The target is an ATP-grasp domain-containing protein from Nitrosopumilus sp., possibly just one domain of it.

Target sequence: MITGSEEVILGIKRDPSFGPVLMFGLGGIYVEIFKDISFGVAPLSYKEARKMIEKTSAYRILKGSRGRAPRDIDKIVDSLIRLGQLAIDYPQIQELDINPLFVLDEGQGSIIGDARMLLKN

Starting nanobody, numbered sequentially along the chain: QVKLQESGGGLVQPGGSLRLSCASSVPVNSSFIMGWYRQAPGKQRELVAGILSPDDIKYADSVKGRFTISRDDAKNTVFLQMNSLTTEDTAVYYCNAKVAYRFDLESYWGQGTQVTVSS

The two are predicted to dock like this:
Amino acid sequence: MITGSEEVILGIKRDPSFGPVLMFGLGGIYVEIFKDISFGVAPLSYKEARKMIEKTSAYRILKGSRGRAPRDIDKIVDSLIRLGQLAIDYPQIQELDINPLFVLDEGQGSIIGDARMLLKN
Amino acid sequence: QVKLQESGGGLVQPGGSLRLSCASSVPVNSSFIMGWYRQAPGKQRELVAGILSPDDIKYADSVKGRFTISRDDAKNTVFLQMNSLTTEDTAVYYCNAKVAYRFDLESYWGQGTQVTVSS
């Protein structure tokens, strides 16, 4: 665990009907409890990626609370957009997830804890 | 486990309208991608309309402007309004829910409802 961060999950799963579907939600132990995941279809605009974050319960935590600075939501937005473009550029990617992504304070970026990729043969 | 039940199919004349409903056994929320698919005899099942969010709706080219998908999460129901029907719309229509769990999408299908467009 990285002190002073929040854990989120970013994912891509290629759907036969929708193409590359991005997924975003809280990571860590909260995954089983909240089941609060949002969707987007690549390519994502800034506005679309931000809406993916804002409509989850993660946003309440990420934007900060009394005595705690907001986390780097803009880095998450950038990561979602780049993952979407990656899926477009590499059709062989069937699944990709970053679990967890450790989101630091605003302006401080993020740290990838683990990443997994499944390619189509 | 998600169970889906379609209703509203039937026989209709060309140019007519039908409204399909899909009831979900569990609450439908933002973690659900709801969709309608159809399968005509001898053809593969194809997406008709999908709704990922209120702002992100997809339609097959063949139904754009004629069909409208909507969802009422308070009623756990997804609708497909089908207008200006033609014989090419004859098929079994299936409701589909893709449910996100962590970073996986699990698909659940209804049993289907027959739509027949015939003069």
């Amino acid at each position: 665990m990285i002190t002073g961060s929040e854990e989120v999950i970013l994912g891509i799963k290629r759907d036969p009907s929708f193409g590359p579907v991005l997924m975003f939600g809280l990571g860590g132990i909260y995954v089983e409890i909240f089941k609060d995941i949002s969707f987007g279809v690549a390519p994502l605009s800034y506005k679309e990626a931000r809406k993916m974050i804002e409509k989850t319960s993660a946003y309440r935590i990420l934007k900060g609370s009394r005595g705690r600075a907001p986390r780097d939501i803009d880095k998450i937005v950038d990561s979602l957009i780049r993952l979407g473009q990656l899926a477009i550029d590499y059709p062989q990617i069937q699944e990709l997830d970053i679990n967890p992504l450790f989101v630091l304070d605003e302006g401080q970026g993020s740290i990838i804890g683990d990443a997994r990729m499944l390619l189509k043969n | 486990q998600v169970k889906l039940q379609e209703s509203g199919g039937g026989l209709v004349q060309p140019g007519g309208s039908l409204r399909l409903s899909c009831a979900s056994s569990v609450p439908v929320n933002s973690s659900f991608i709801m969709g309608w698919y159809r399968q005509a005899p001898g053809k593969q099942r194809e997406l008709v309309a999908g709704i990922l969010s209120p702002d992100d709706i997809k339609y097959a080219d063949s139904v754009k402007g004629r069909f409208t998908i909507s969802r009422d999460d308070a009623k756990n129901t997804v609708f497909l309004q089908m207008n200006s029907l033609t014989t090419e719309d004859t098929a079994v229509y299936y409701c589909n829910a893709k449910v996100a769990y962590r970073f996986d999408l699990e698909s659940y299908w209804g049993q289907g409802t027959q739509v027949t467009v015939s003069s």

Every structure and outcome here is predicted by computation, and none has been measured.

The first mutant, p.Ala100Lys/p.Leu105Tyr, ranks far worse than the starting nanobody. Both positions are in CDR3, where Ala100 rests on the target's Ile37 and Phe39, and Leu105 on its Lys13, Met23 and Phe39. The mutant cannot be placed reliably, so we can only infer that this largely hydrophobic patch resists the added bulk or charge.

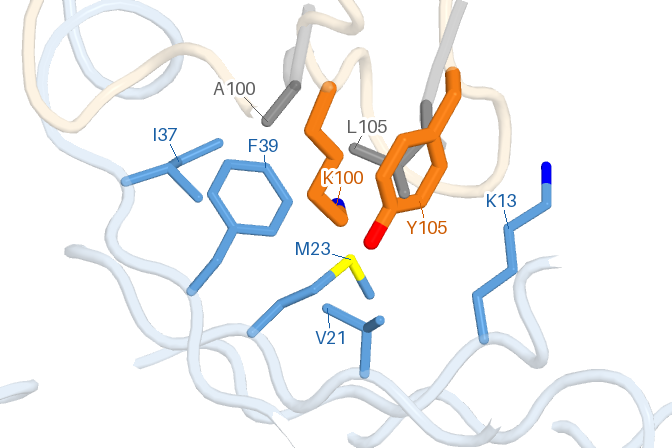
Binder p.Ala100Lys/p.Leu105Tyr by target Lys13, Met23, Ile37 and Phe39, with old side chains gray, new ones orange and target residues blue. Dashes in these pictures mark polar contacts in a single prediction; a bond that most other predictions lack is treated as absent in the text.

On its own, p.Leu105Ile underperforms in silico. Isoleucine reaches the same target residues, but the binder's Ser31 loses its hydrogen bond to the target's Lys35 backbone, and framework packing on target Ser17 and Phe18 loosens. Branching nearer the backbone may change how the nanobody sits.

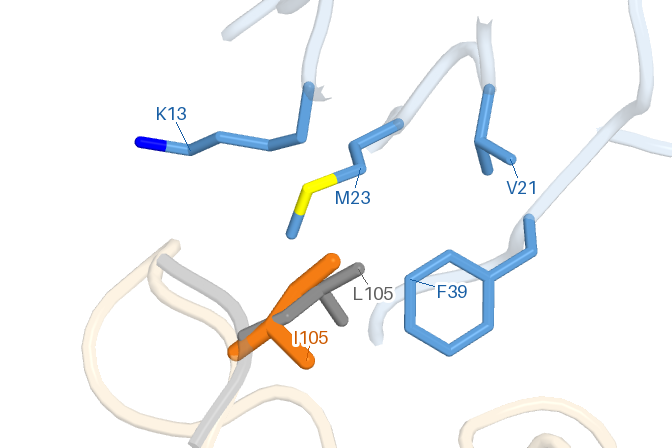
Binder p.Leu105Ile beside target Lys13, Val21, Met23 and Phe39.

With p.Ser31Gly/p.Lys98Tyr, the design is far inferior by the score. Glycine removes the CDR1 hydroxyl that bonds to the backbone of target Lys35 and Ile37. Tyrosine removes a CDR3 lysine that lies against target Phe18 and forms a salt bridge with Asp15. No dependable binding geometry emerges, and either loss could be responsible.

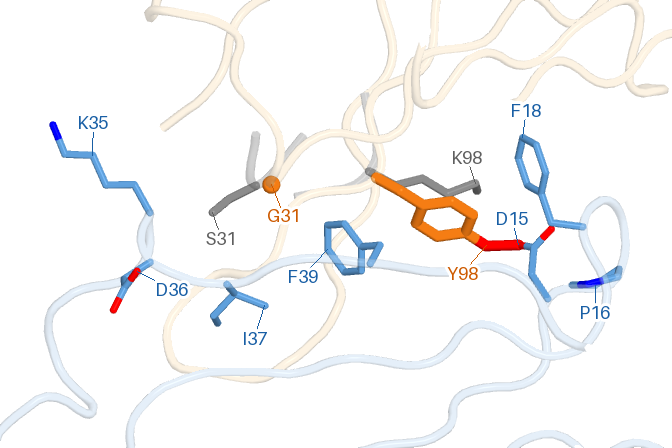
Binder p.Ser31Gly/p.Lys98Tyr with target Asp15, Phe18, Lys35 and Ile37.

The mutant p.Asp56Leu/p.Arg102Leu ranks worse. In CDR2, Leu56 settles on target Val41, which the aspartate only grazed. In CDR3, position 102 moves from target Val31 to Glu32, a less natural partner for leucine. The binder's Leu47 and Lys98 also come away from target Phe18, which may outweigh the new packing.

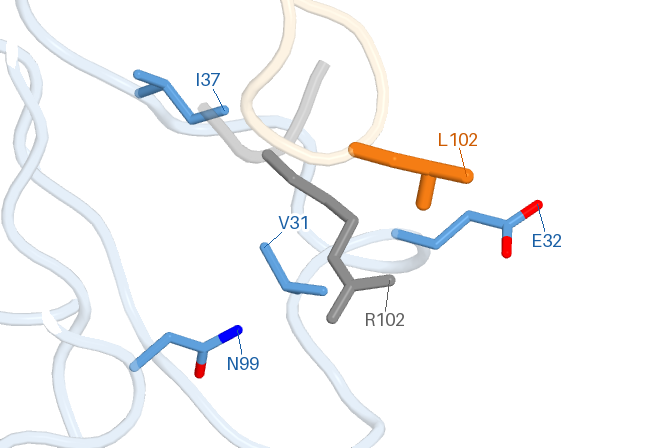
Binder p.Arg102Leu near target Val31, Glu32, Ile37 and Asn99.

Next, p.Ala100Leu/p.Leu105Asn underperforms the parent sequence in silico. Leu100 keeps target Phe39 but exchanges Ile37 for Lys13 and Val21, while Asn105 gives up hydrophobic packing for a hydrogen bond to target Lys13. The nanobody shifts, and its Ile33 leaves target Phe39. New contacts elsewhere apparently do not make up the difference.

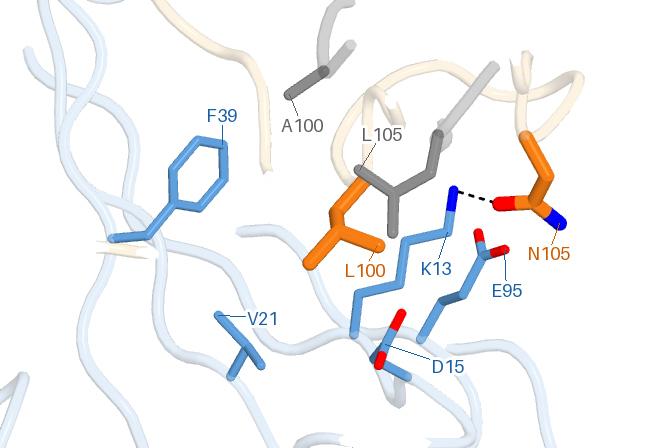
Binder p.Ala100Leu/p.Leu105Asn near target Lys13, Val21 and Phe39, with the old binder laid onto the new pose.

The pair p.Leu52Phe/p.Tyr101Arg ranks far worse. In CDR2, Leu52 lies across target Phe18, Phe39 and Val41, and the larger phenylalanine no longer engages Phe39. CDR3 position 101 has no lasting target contact with either side chain. The ring may fit poorly, though an indirect effect of the arginine cannot be excluded.

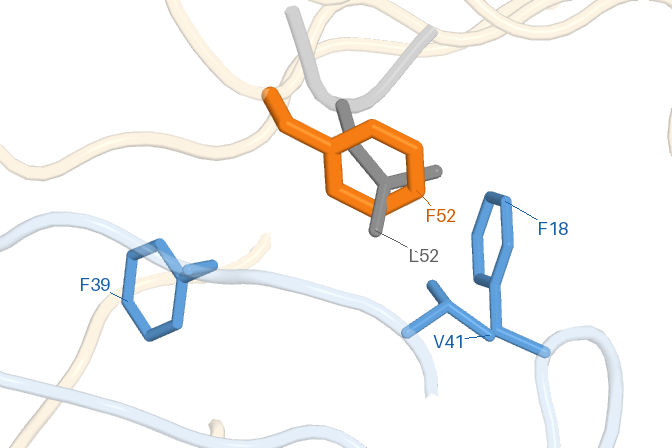
Binder p.Leu52Phe against target Phe18, Phe39 and Val41.

The single CDR3 replacement p.Phe103Leu outperforms the parent sequence in silico. Phenylalanine leans on target Ile9 and Asn99, whereas leucine fits against the strand residues Ile9, Leu10, Gly11, Met23 and Asp97, and its backbone hydrogen-bonds to target Lys13. The smaller side chain probably lets the loop settle closer to the sheet. Although the binder's Leu52 leaves target Val41, this mutant becomes the parent sequence.

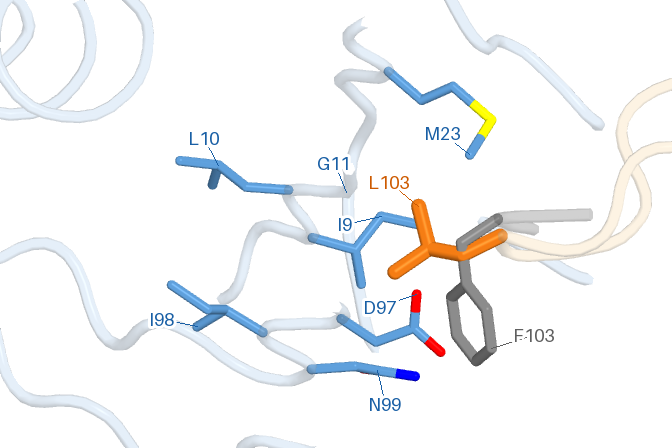
Binder p.Phe103Leu with target Ile9, Leu10, Gly11, Met23, Asp97 and Asn99.

In CDR2, p.Asp55Ala is inferior by the score. The aspartate, which forms a salt bridge with target Lys51 in the starting design, only brushes it in this parent sequence, and alanine has no stable partner. The framework's Tyr37 also loses target Ser17, and Leu47 loses Phe18. Electrostatic attraction may matter, but the local contacts do not explain these distant changes.

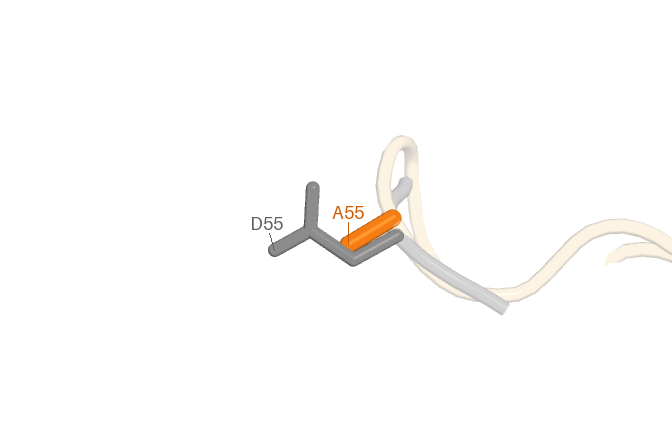
Binder p.Asp55Ala, with the old binder laid onto the new pose and no target residue close enough to draw.

The CDR1 mutant p.Asn29Gln/p.Ser31Leu ranks far worse. Position 29 stays clear of the target, and Leu31 finds nothing to replace the serine's hydrogen bonds to the target's Lys35 and Ile37 backbone. The binder moves, bringing its Phe32 onto target Val21 and Phe39 while its Ala100 leaves Ile37. An exposed stretch of backbone plausibly prefers a polar neighbour.

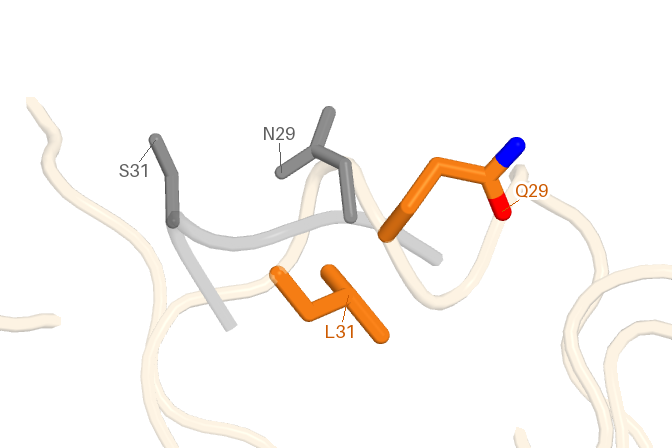
Binder p.Asn29Gln/p.Ser31Leu, with the old binder laid onto the new pose and no target residue near enough to show.

For p.Ser30Gly/p.Leu105Tyr, the result is inferior by the score. Glycine removes a CDR1 hydrogen bond to target Asp36. Tyr105 keeps target Lys13 and Phe39 and hydrogen-bonds to Asp15, but gives up Met23. The binder's Ser53 and Lys58 also lose their hydrogen bonds to target Lys55 and Ser17, respectively, so the new polar contact comes with losses elsewhere.

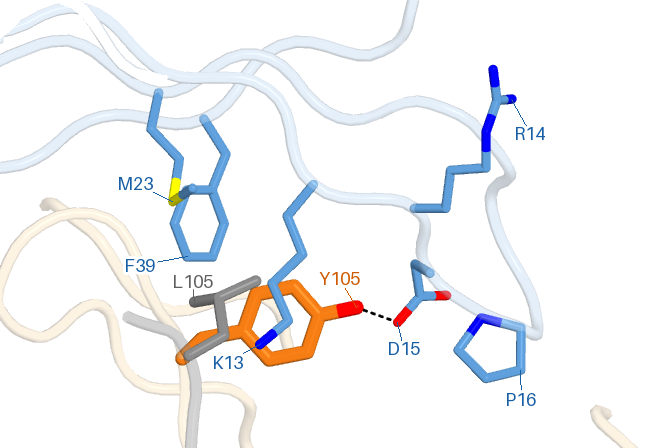
Binder p.Leu105Tyr beside target Lys13, Asp15, Met23 and Phe39.

Alone, p.Ala100Trp underperforms in silico. The indole keeps the alanine's partners, target Ile37 and Phe39, and extends over Gly11, Ile12, Lys13 and Met23. However, the binder's Leu103 loses target Leu10, its Arg102 loses Val31, and its Ser31 no longer bonds to the Ile37 backbone. The ring seems to gain surface by displacing its neighbours.

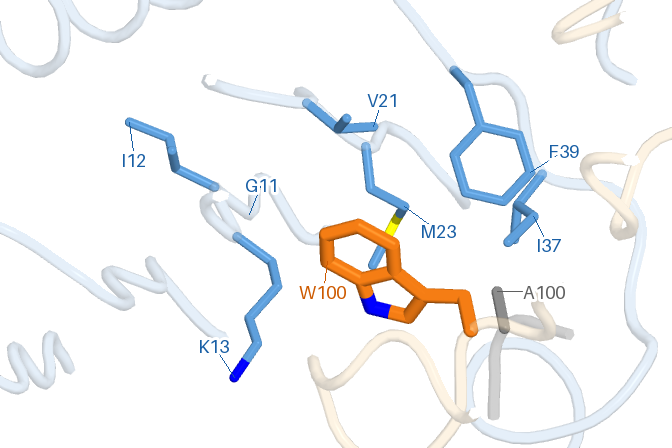
Binder p.Ala100Trp among target Gly11, Ile12, Lys13, Met23, Ile37 and Phe39.

The combination p.Ser31Asn/p.Lys58Arg ranks better and is carried forward. Asn31 rests against target Lys35 in place of the serine's backbone hydrogen bonds, so those bonds are not indispensable. In CDR2, Arg58 drops the lysine's bond to the target's Ser17 backbone but spans Phe18 and Val41, a surface that may suit its flat guanidinium group. Neither replacement can be credited separately.

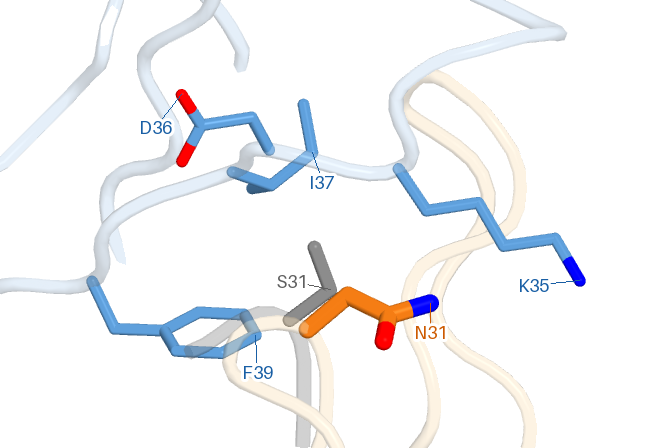
Binder p.Ser31Asn near target Lys35, Asp36, Ile37 and Phe39.

Built on that parent sequence, p.Ser30Asn/p.Leu52Ile is superior by the score and replaces it. Position 30 remains at the fringe of the interface, while Ile52 covers target Val41 as well as Phe18, where the leucine had come to rest on Phe18 alone. The binder's Asp104 also no longer sits close to the like-charged target Glu95. Better packing and less repulsion are both plausible contributors.

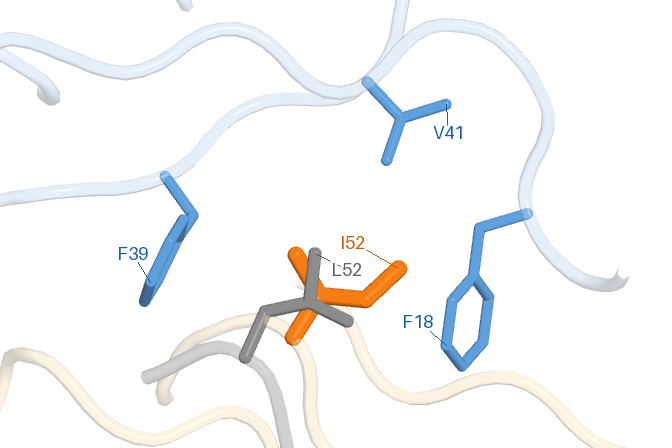
Binder p.Leu52Ile against target Phe18, Phe39 and Val41.

The replacement p.Asp56Met ranks about level with the parent sequence and is not kept. Methionine makes firmer contact with target Val41 than aspartate does, but the binder's Ile52 and Arg58 both leave that valine. It looks like an exchange of partners with no net gain.

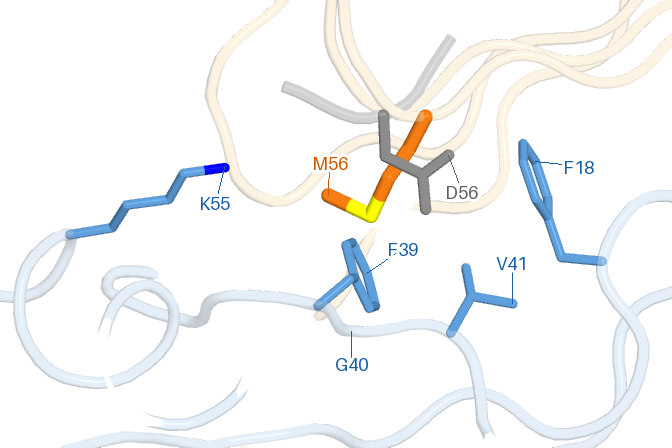
Binder p.Asp56Met near target Phe18, Phe39, Gly40 and Val41.

Back in CDR3, p.Ala100Tyr ranks worse. Tyrosine adds target Met23 to Ile37 and Phe39, but the binder's Leu103 loses target Leu10 and Gly11, along with its backbone bond to Lys13. Binder Asp104 also returns to the vicinity of target Glu95. As with tryptophan, bulk here appears to unseat the loop.

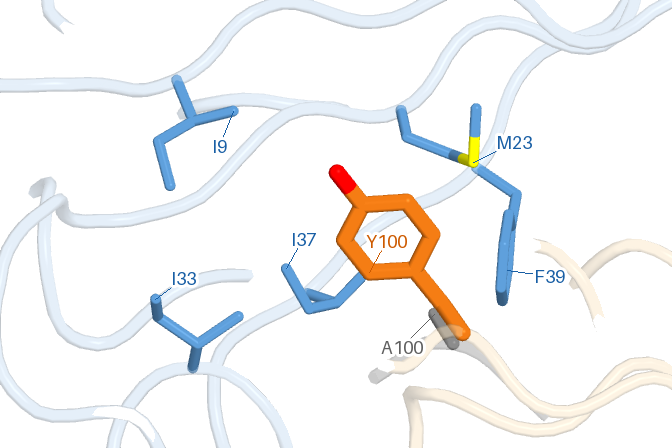
Binder p.Ala100Tyr with target Ile9, Met23, Ile37 and Phe39.

With p.Arg102Val, the design is essentially unchanged by the score, and the arginine stays. Its hydrogen bond to the backbone of target Gly28 gives way to valine packing on Val31, and the binder's Leu103 regains target Met23. This position seems able to use either kind of contact.

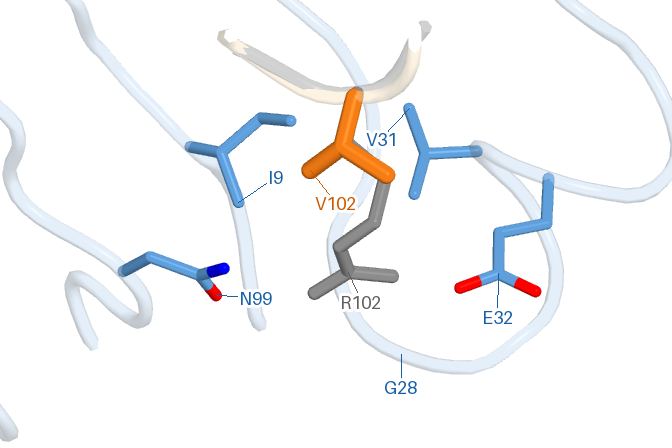
Binder p.Arg102Val near target Gly28, Val31 and Glu32.

The CDR2 mutant p.Ser53Thr/p.Asp55Tyr performs much like the parent sequence in silico and is not adopted. Threonine only skims target Lys55, to which the serine hydrogen-bonds, and tyrosine forfeits the aspartate's salt bridge with target Lys51. The contacts do not show why this is tolerated when alanine at position 55 is not, but these links to the helical lysines appear dispensable here.

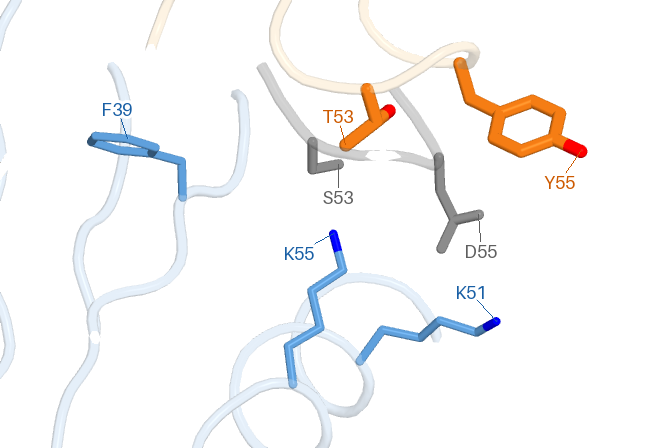
Binder p.Ser53Thr/p.Asp55Tyr near target Phe39, Lys51 and Lys55.

In CDR1, p.Asn31Asp is far inferior by the score. Despite its opposite charge, aspartate leaves target Lys35 and merely grazes Phe39. The binder's Arg58 loses target Phe18, and its Leu103 loses Leu10 and Gly11. Since the shape hardly changes, charge is the likely cause: a carboxylate would sit poorly near backbone carbonyls and the target's Asp36.

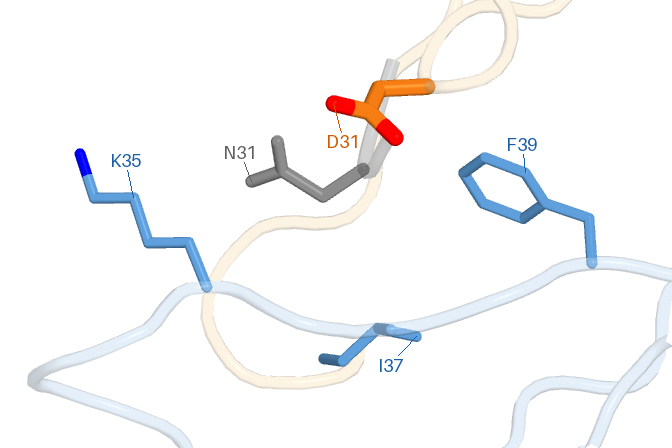
Binder p.Asn31Asp beside target Lys35, Ile37 and Phe39.

The best design overall is therefore p.Ser30Asn/p.Ser31Asn/p.Leu52Ile/p.Lys58Arg/p.Phe103Leu. It ranks far better than the starting nanobody, and its interface is predicted with confidence.

Final sequence: QVKLQESGGGLVQPGGSLRLSCASSVPVNNNFIMGWYRQAPGKQRELVAGIISPDDIRYADSVKGRFTISRDDAKNTVFLQMNSLTTEDTAVYYCNAKVAYRLDLESYWGQGTQVTVSS

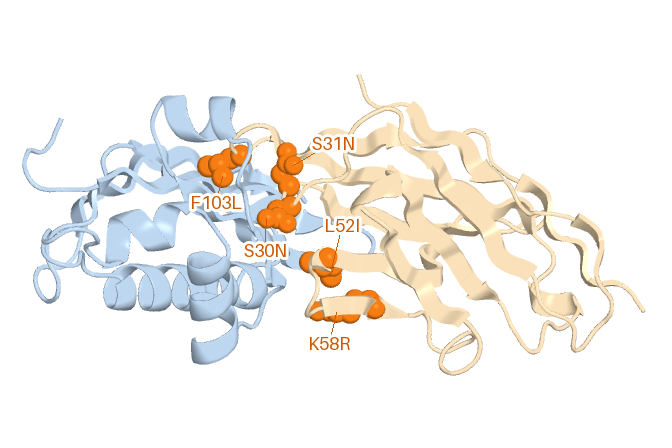
The whole final complex, with the target pale blue, the binder pale orange and side chains that differ from the start as orange spheres.

For this target, the predictions favor a close fit of modestly sized side chains against its strands. In CDR3 that means leucine at binder position 103, lying along target Ile9 to Gly11 with its backbone bonded to Lys13, alanine at 100 over target Ile37 and Phe39, and leucine at 105 against target Lys13 and Phe39. Target Phe18 is the other focus, surrounded by the binder's Ile33, Leu47, Ile52, Arg58 and Lys98. That lysine also pairs with target Asp15, and framework Tyr37 hydrogen-bonds to target Ser17, though neither is tested in isolation.

At the edges, the predictions favor a small, neutral, polar side chain at binder position 31, beside the target's Lys35 loop. Binder positions 56 and 102 can accept methionine and valine, respectively, without benefit, and the polar links from Ser53 and Asp55 to the target's helical lysines appear negotiable, although alanine at 55 ranks worse. The changes to avoid are added bulk at 100, departures from leucine at 105, a negative charge at 31 and probably an aromatic ring at 52. Extra contacts at one position are not expected to strengthen binding if they pull the nanobody off target Phe18 or lift Leu103 from its strand.